# Designing a nanobody against a DUF1488 protein

The target is a DUF1488 domain-containing protein from Paraburkholderia sp. PGU19.

Target sequence: MAASNELRIMRRGGDLFFNHVYDDTILMIQVTHECLADVFGSEGAPDQDVKTLQANLSAIVKVATEKALRGEASPIRVTVADF

Starting nanobody, numbered sequentially along its chain: QVQLVETGGGSVQAGDSLTLSCAASERTDSTVAVGWYRQVPGKEREPVAALYLRTGITNYADSVEGRFTISRDNAKNTMYLRMSSLKPEDTAVYYCAARQRGGGSGTKFYWGQGTQVTVSS

Predicted structure:
């Protein structure tokens, strides 16, 4: 199974979206532009935001997974408030 | 300006434990996260561990998960990296870092000078 070999990141409205497989479930995760800038230090250019997401992916996925386990529906929004 | 000072580096044998400390010169409410990075010559600095101060969330690189623990002593403005089951691959210069909210330009990174950790077979 190769579903997680390549991370496909989509940009919509300044936010980044990607799918993550956990426990045989697909989560759609939305990371706000503000979170990338204010928590993780992105300078705001689209390429910078993508690189910032990739560099902090495990922290983002950890938060999103916890929110999903508490019952939050997709897309799971990861925001400044989660950090 | 916050200054960060690492201590605790040194030479150890594979399988040993070592604890790094990072003292901050002052407390600041603008600090979002603190963490440890490491760098091997010829490679880019890579994240090792992070602690997000508002929530207490910790995060670790896959290569150190289960072996390293980041923690903080609130009273002393000091954070720690406890490293156990050390491997030769952990040999690097370790940097502590603080990430602070910047005024209008995102977060700002502050770095220590680094401390060498060497793990022999």
């Amino acid at each position: 199974m190769a579903a997680s070999n390549e991370l496909r990141i989509m940009r919509r409205g300044g936010d980044l979206f990607f799918n993550h497989v956990y426990d045989d479930t697909i989560l759609m995760i939305q990371v706000t532009h503000e979170c990338l800038a204010d928590v993780f230090g992105s300078e705001g250019a689209p390429d910078q935001d993508v690189k910032t997401l990739q560099a902090n992916l495990s922290a983002i996925v950890k938060v999103a997974t916890e929110k999903a386990l508490r019952g939050e529906a997709s897309p799971i929004r990861v925001t400044v408030a989660d950090f | 300006q916050v200054q960060l000072v690492e201590t605790g580096g040194g030479s150890v044998q594979a399988g040993d434990s070592l604890t790094l400390s990072c003292a901050a010169s002052e407390r600041t409410d603008s600090t979002v996260a603190v963490g440890w990075y490491r760098q091997v010559p010829g490679k880019e600095r890579e994240p090792v561990a992070a602690l997000y101060l508002r929530t207490g969330i910790t995060n670790y690189a896959d290569s150190v998960e289960g072996r390293f623990t980041i923690s903080r002593d609130n009273a002393k403005n000091t954070m720690y990296l406890r490293m156990s089951s050390l491997k030769p691959e952990d040999t690097a210069v370790y940097y502590c870092a603080a990430r602070q909210r910047g005024g209008g330009s995102g977060t700002k990174f502050y770095w220590g000078q680094g401390t060498q950790v060497t793990v022999s077979s």

All structures and binding changes described here are computed, and none has been confirmed by measurement.

## The three CDR loops

Step 1. What happens to binding if we go with Thr55Lys in the binder's CDR2?

Prediction: It improves, and this variant becomes the working design. Threonine rests against target Phe83. Lysine keeps that contact, reaches target Asp82 and adds a backbone-to-backbone hydrogen bond with Phe83. These gains probably outweigh the loss of binder Thr107's contact with target Gly41.

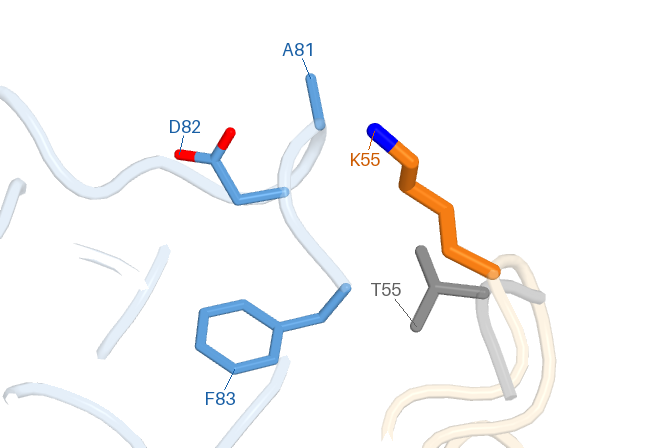
Thr55Lys beside target Ala81, Asp82 and Phe83, with the old side chain gray, the new one orange and target residues blue. Each close-up shows one of several predicted models, with close polar atoms joined by dashes; the text follows the consensus of the predictions, so the two can differ.

Step 2. Does Val32Lys, in CDR1, leave affinity intact?

Prediction: No, affinity drops, so Val32 stays. Valine grazes target Asp38 and Val39, whereas lysine only brushes Asp38 and forms no salt bridge. Binder Thr107 regains target Gly41, but an unpaired charge may suit this spot poorly.

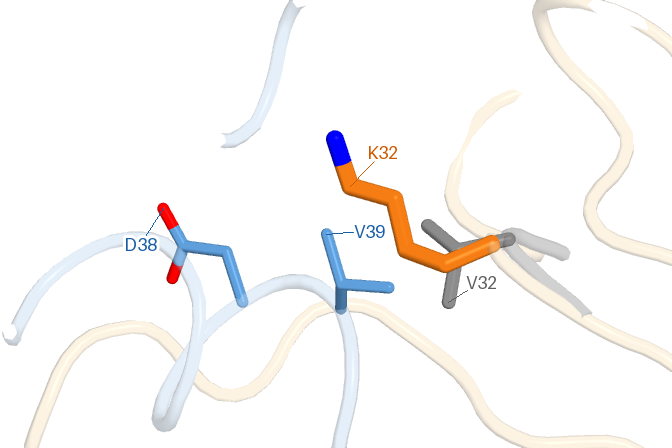
Val32Lys with target Asp38 and Val39.

Step 3. Suppose we introduce Thr107Ser in CDR3. What happens to binding?

Prediction: Binding stays put, and the replacement is not kept. Threonine lies against target Asp38. Serine, a methyl group smaller, trades that for glancing contacts with target Ala37, Phe40 and Gly41, apparently an even exchange.

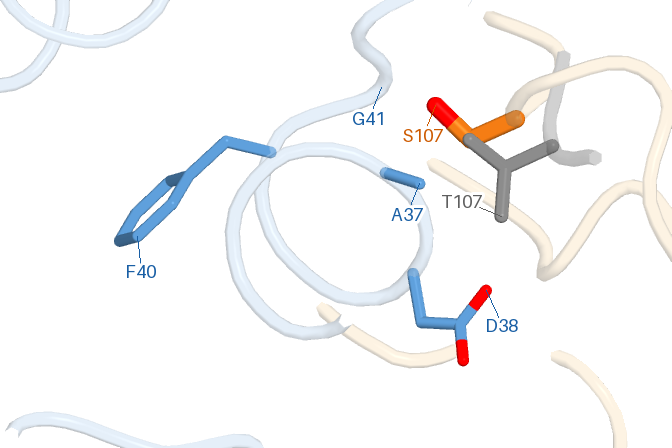
Thr107Ser with target Ala37, Asp38, Phe40 and Gly41.

Step 4. What happens to binding with Phe109Gly, in CDR3?

Prediction: It improves, and Gly109 joins the working design. The phenylalanine only skims target Phe40, glycine makes no lasting contact, and binder Arg99 loses its hydrogen bond to the backbone of target Val39. The contacts do not explain the gain.

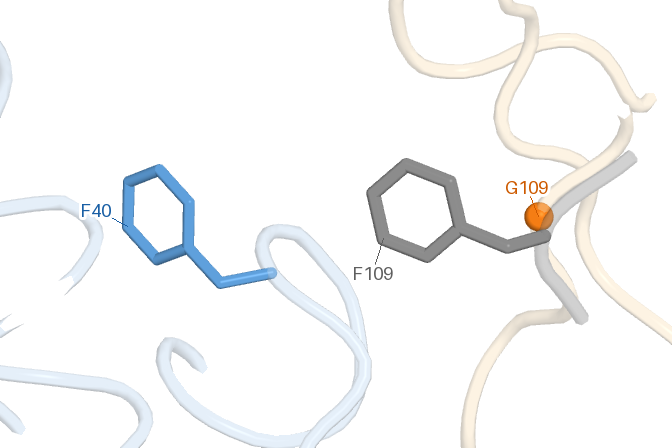
Phe109Gly with target Phe40.

Step 5. Does Leu53Ile, in CDR2, leave affinity intact?

Prediction: Yes, it is about the same, and Leu53 stays. Both isomers sit at the very edge of target Phe83. Binder Arg54 loses a backbone hydrogen bond with that residue, at no evident cost.

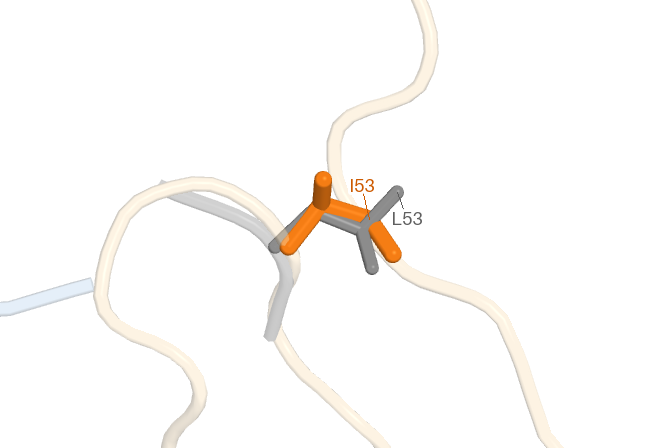
Leu53Ile, with no target residue near enough to be drawn.

## CDR3 along target residues 37 to 41

Step 6. Suppose we introduce Gly106Ser in CDR3. What happens to binding?

Prediction: Binding decreases, so Gly106 stays. The glycine's backbone hydrogen-bonds to target Asp38, while serine holds no stable contact with the target. Adding a side chain may disturb the loop shape that allows this bond.

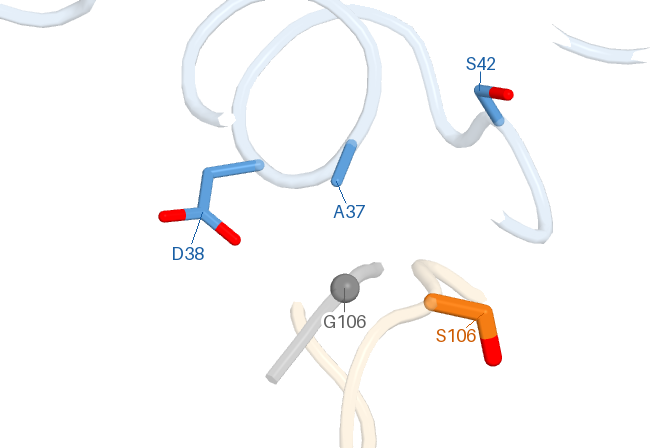
Gly106Ser with target Ala37, Asp38 and Ser42.

Step 7. What happens to binding if we go with Thr28Ser + Thr107Ser + Gly109Leu, across CDR1 and CDR3?

Prediction: It improves, and all three enter the working design. Thr107 by now hydrogen-bonds to the backbone of target Ala37 and leans on Asp38. Serine keeps both contacts, adding a bond to Asp38's backbone and a backbone-to-backbone bond with Ala37. Binder Arg101 gains contact with target Asp38, while binder Arg99 leaves target Gly41.

Positions 28 and 109 have no persistent target contact before or after. The new hydrogen bonds are a plausible cause, but Thr107Ser alone was neutral in step 3, so no single replacement can be credited.

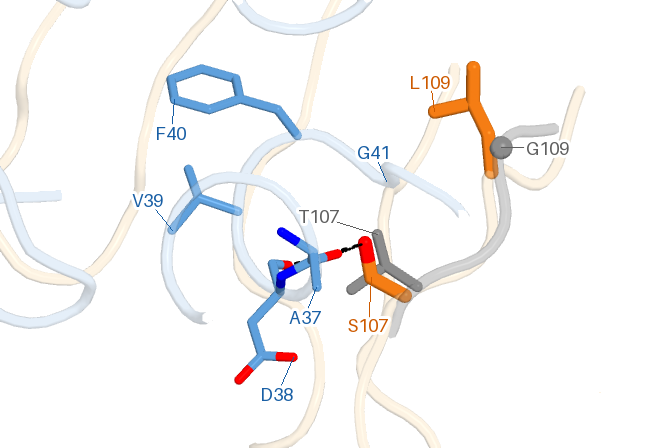
Thr107Ser and Gly109Leu with target Ala37, Asp38, Val39, Phe40 and Gly41.

Step 8. Does Arg99Asn, in CDR3, leave affinity intact?

Prediction: No, affinity falls sharply, and Arg99 stays. Arginine lies against target Phe40. The shorter asparagine gives that up for a hydrogen bond to the backbone of target Val39. Covering the aromatic ring seems to matter much more than this bond, which was also dispensable in step 4.

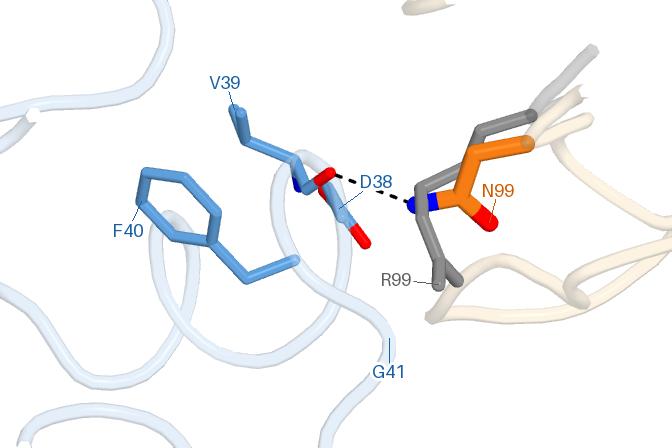
Arg99Asn with target Asp38, Val39, Phe40 and Gly41.

## Binder positions 59 and 106

Step 9. Suppose we introduce Asn59Asp in CDR2. What happens to binding?

Prediction: Binding holds level, and Asn59 stays. Both residues hydrogen-bond to target Ser58 and nestle against Ser58 and Ala59, as suits their near-identical shapes. Aspartate adds a bond to Ala59's backbone, perhaps offset by the cost of shielding its charge from water.

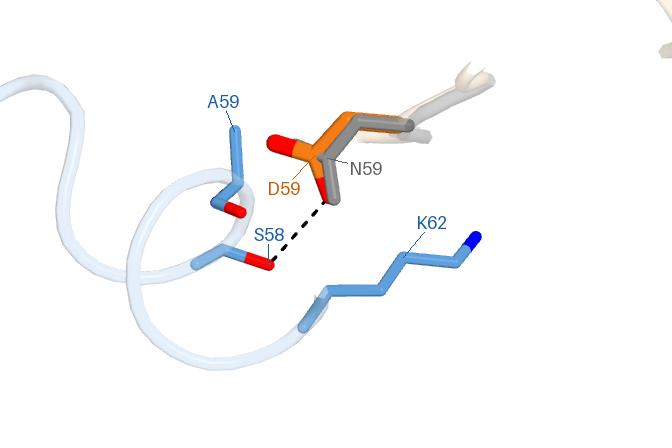
Asn59Asp with target Ser58, Ala59 and Lys62.

Step 10. What happens to binding if we go with Gly106Pro?

Prediction: It is roughly unchanged, and glycine stays. Proline loses the backbone hydrogen bond to target Asp38 but settles against target Ala37, Gly41, Ser42 and Glu43. This broad packing may supply the compensation that serine lacked.

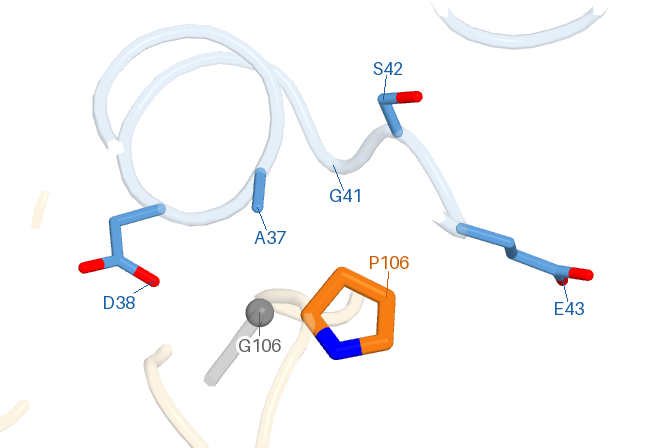
Gly106Pro with target Ala37, Asp38, Gly41, Ser42 and Glu43.

Step 11. Does Gly106Val leave affinity intact?

Prediction: No, it drops steeply, and valine is discarded. It exchanges the bond to target Asp38 for contact with target Glu43 alone. Binder Arg101 also stops packing on Asp38, and binder Ser107 loses its backbone-to-backbone bond with target Ala37. The branched side chain probably unsettles the surrounding loop.

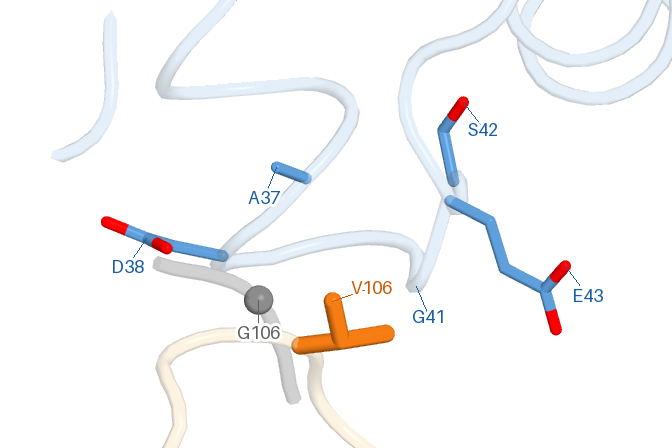
Gly106Val with target Ala37, Asp38, Gly41, Ser42 and Glu43.

## The patch around target Val39, Phe40 and Phe83

Step 12. Suppose we introduce Tyr52Arg + Leu53Lys + Lys55Arg in CDR2. What happens to binding?

Prediction: Binding decreases greatly, and none is kept. In the working design, Tyr52 packs against target Val39, Phe40, Ala59 and Phe83, Leu53 grazes Phe83, and Lys55 holds Asp82 and Phe83. The variant has no reliable modelled pose, so its contacts are unknown. Extra charge near this nonpolar patch is a likely problem, though the replacements cannot be separated.

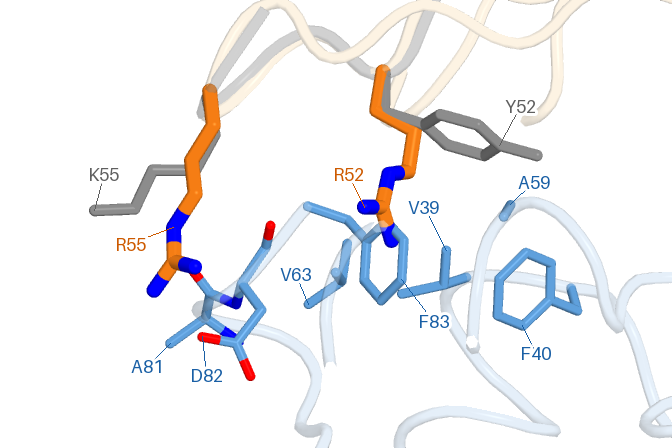
Tyr52Arg and Lys55Arg laid onto the working design's pose, with target Val39, Phe40, Ala59, Asp82 and Phe83.

Step 13. What happens to binding if we go with Tyr52Val?

Prediction: It gets much weaker, so Tyr52 stays. Again, the binder cannot be placed with confidence. Valine is hydrophobic but probably too short to span the patch from target Val39 to Phe83 as the tyrosine ring does.

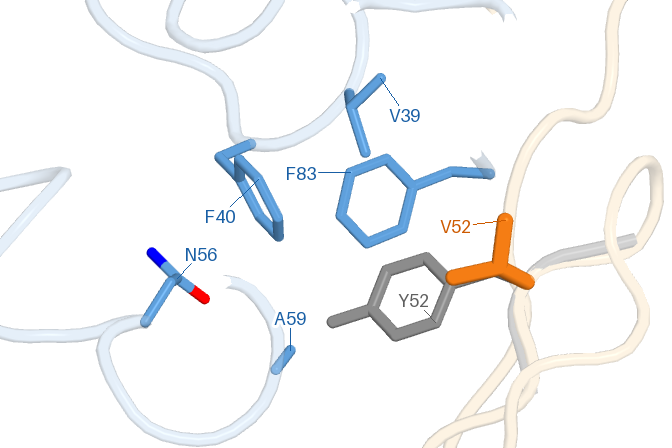
Tyr52Val laid onto the working design's pose, with target Val39, Phe40, Ala59 and Phe83.

Step 14. Does Tyr52Arg + Thr58Gln + Ser105Gly, across CDR2 and CDR3, leave affinity intact?

Prediction: No, it falls heavily, and the working design stands. Beforehand, Thr58's backbone hydrogen-bonds to target Lys62 and Ser105 brushes target Ala37 and Asp38. No trustworthy pose emerges afterward. Losing Tyr52 could be enough, given step 13, but the other replacements may contribute.

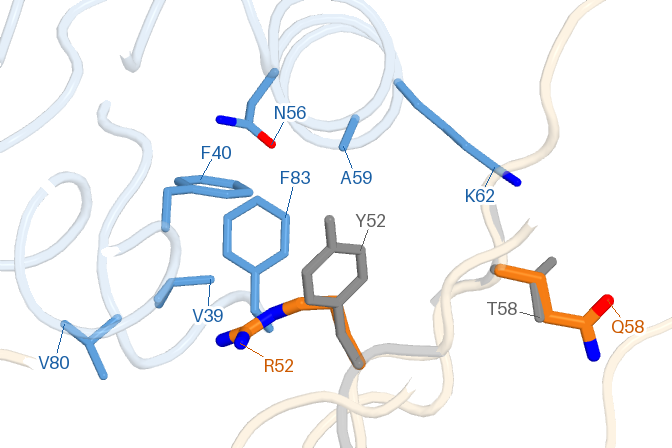
Tyr52Arg and Thr58Gln laid onto the working design's pose, with target Val39, Phe40, Ala59, Lys62 and Phe83.

## Around target Asp38 and Ser58

Step 15. Suppose we introduce Arg101Leu in CDR3. What happens to binding?

Prediction: Binding barely moves, and Arg101 stays. Arginine both packs against target Asp38 and forms a salt bridge with it, while leucine keeps only the packing. The charge pair seems to add little, as is common where water competes for both partners.

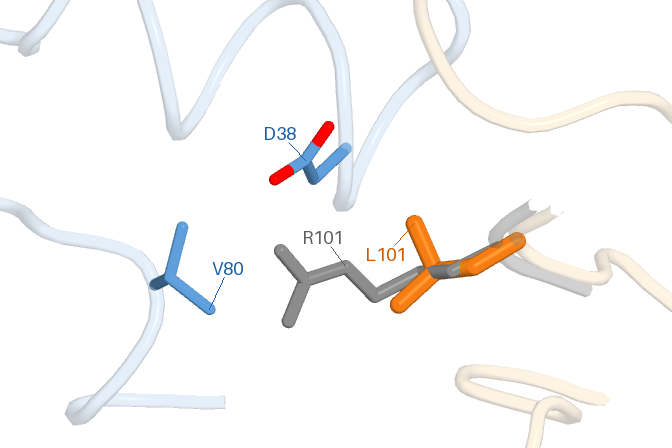
Arg101Leu with target Asp38 and Val80.

Step 16. What happens to binding with Asn59Lys + Arg99Gly + Ser105Val, across CDR2 and CDR3?

Prediction: It gets far weaker, and all three are dropped. The original residues meet target Ser58 and Ala59, Phe40, and Ala37 and Asp38, respectively. The variant's placement is too uncertain to give new contacts. Removing Arg99 is a reasonable suspect after step 8, but its share is not isolated.

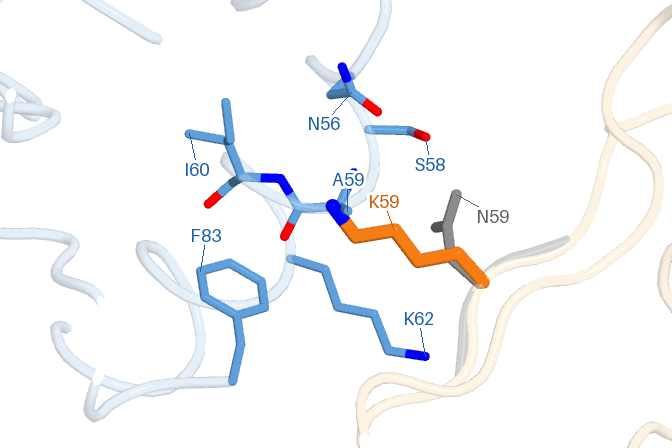
Asn59Lys laid onto the working design's pose, with target Asn56, Ser58, Ala59 and Lys62.

Step 17. Does Gly106Met leave affinity intact?

Prediction: No, affinity drops, and glycine remains. Like valine, methionine loses the bond to target Asp38 and reaches only target Glu43. The neighboring binder residues keep their contacts, which may explain the milder loss with this flexible side chain.

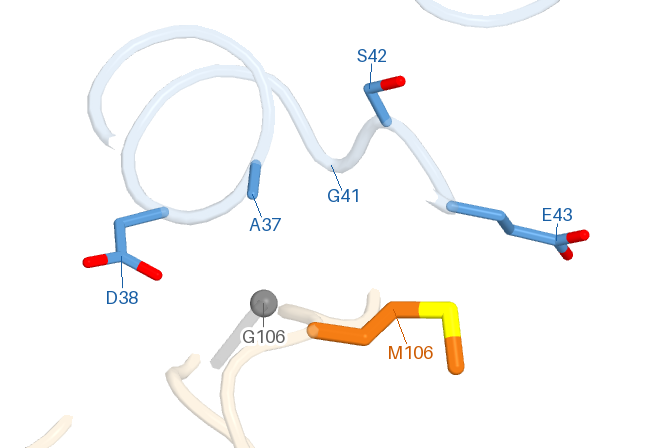
Gly106Met with target Ala37, Asp38, Gly41, Ser42 and Glu43.

Step 18. Suppose we introduce Asn59His. What happens to binding?

Prediction: Binding decreases, so Asn59 stays. Histidine preserves the hydrogen bond to target Ser58 and the packing on Ser58 and Ala59, but binder Tyr52 loses contact with target Ala59. The bulkier ring may nudge the tyrosine away.

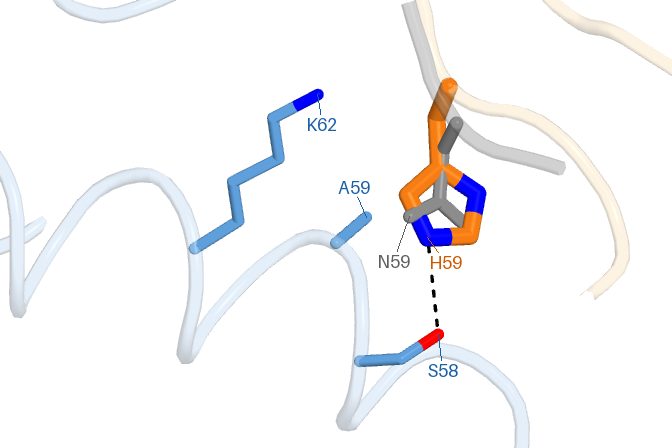
Asn59His with target Ser58, Ala59 and Lys62.

## The whole interface

The best design is that of step 7, which differs from the start by Thr28Ser + Thr55Lys + Thr107Ser + Phe109Leu. It is predicted to bind far better than the starting nanobody, with a confidently modelled interface.

Final sequence: QVQLVETGGGSVQAGDSLTLSCAASERSDSTVAVGWYRQVPGKEREPVAALYLRKGITNYADSVEGRFTISRDNAKNTMYLRMSSLKPEDTAVYYCAARQRGGGSGSKLYWGQGTQVTVSS

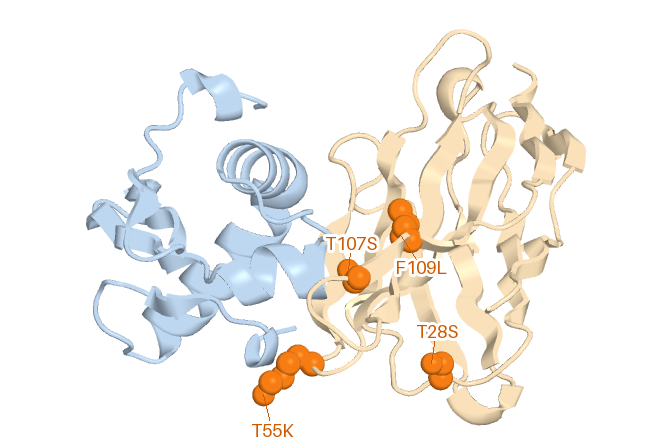
The final complex, with the target pale blue, the binder pale orange and side chains that differ from the start as orange spheres.

The predictions favor a large aromatic residue at binder position 52, where tyrosine spans target Val39, Phe40, Ala59 and Phe83, and a long side chain at 99, where arginine covers target Phe40. Lysine at 55 is preferred to threonine beside target Asp82 and Phe83, and a compact polar residue at 59, asparagine or aspartate, suits target Ser58. Binder Arg54, Ile57 and Thr58 complete the CDR2 surface, meeting target Ala81 and Phe83, Val63, and Lys62, respectively.

Along target Ala37 and Asp38, the models favor glycine or proline at binder position 106 and a small hydroxyl-bearing residue at 107. Position 101 accepts leucine as readily as arginine. They argue against replacing Tyr52, shortening Arg99, or placing lysine at 32, histidine at 59, or serine, valine or methionine at 106.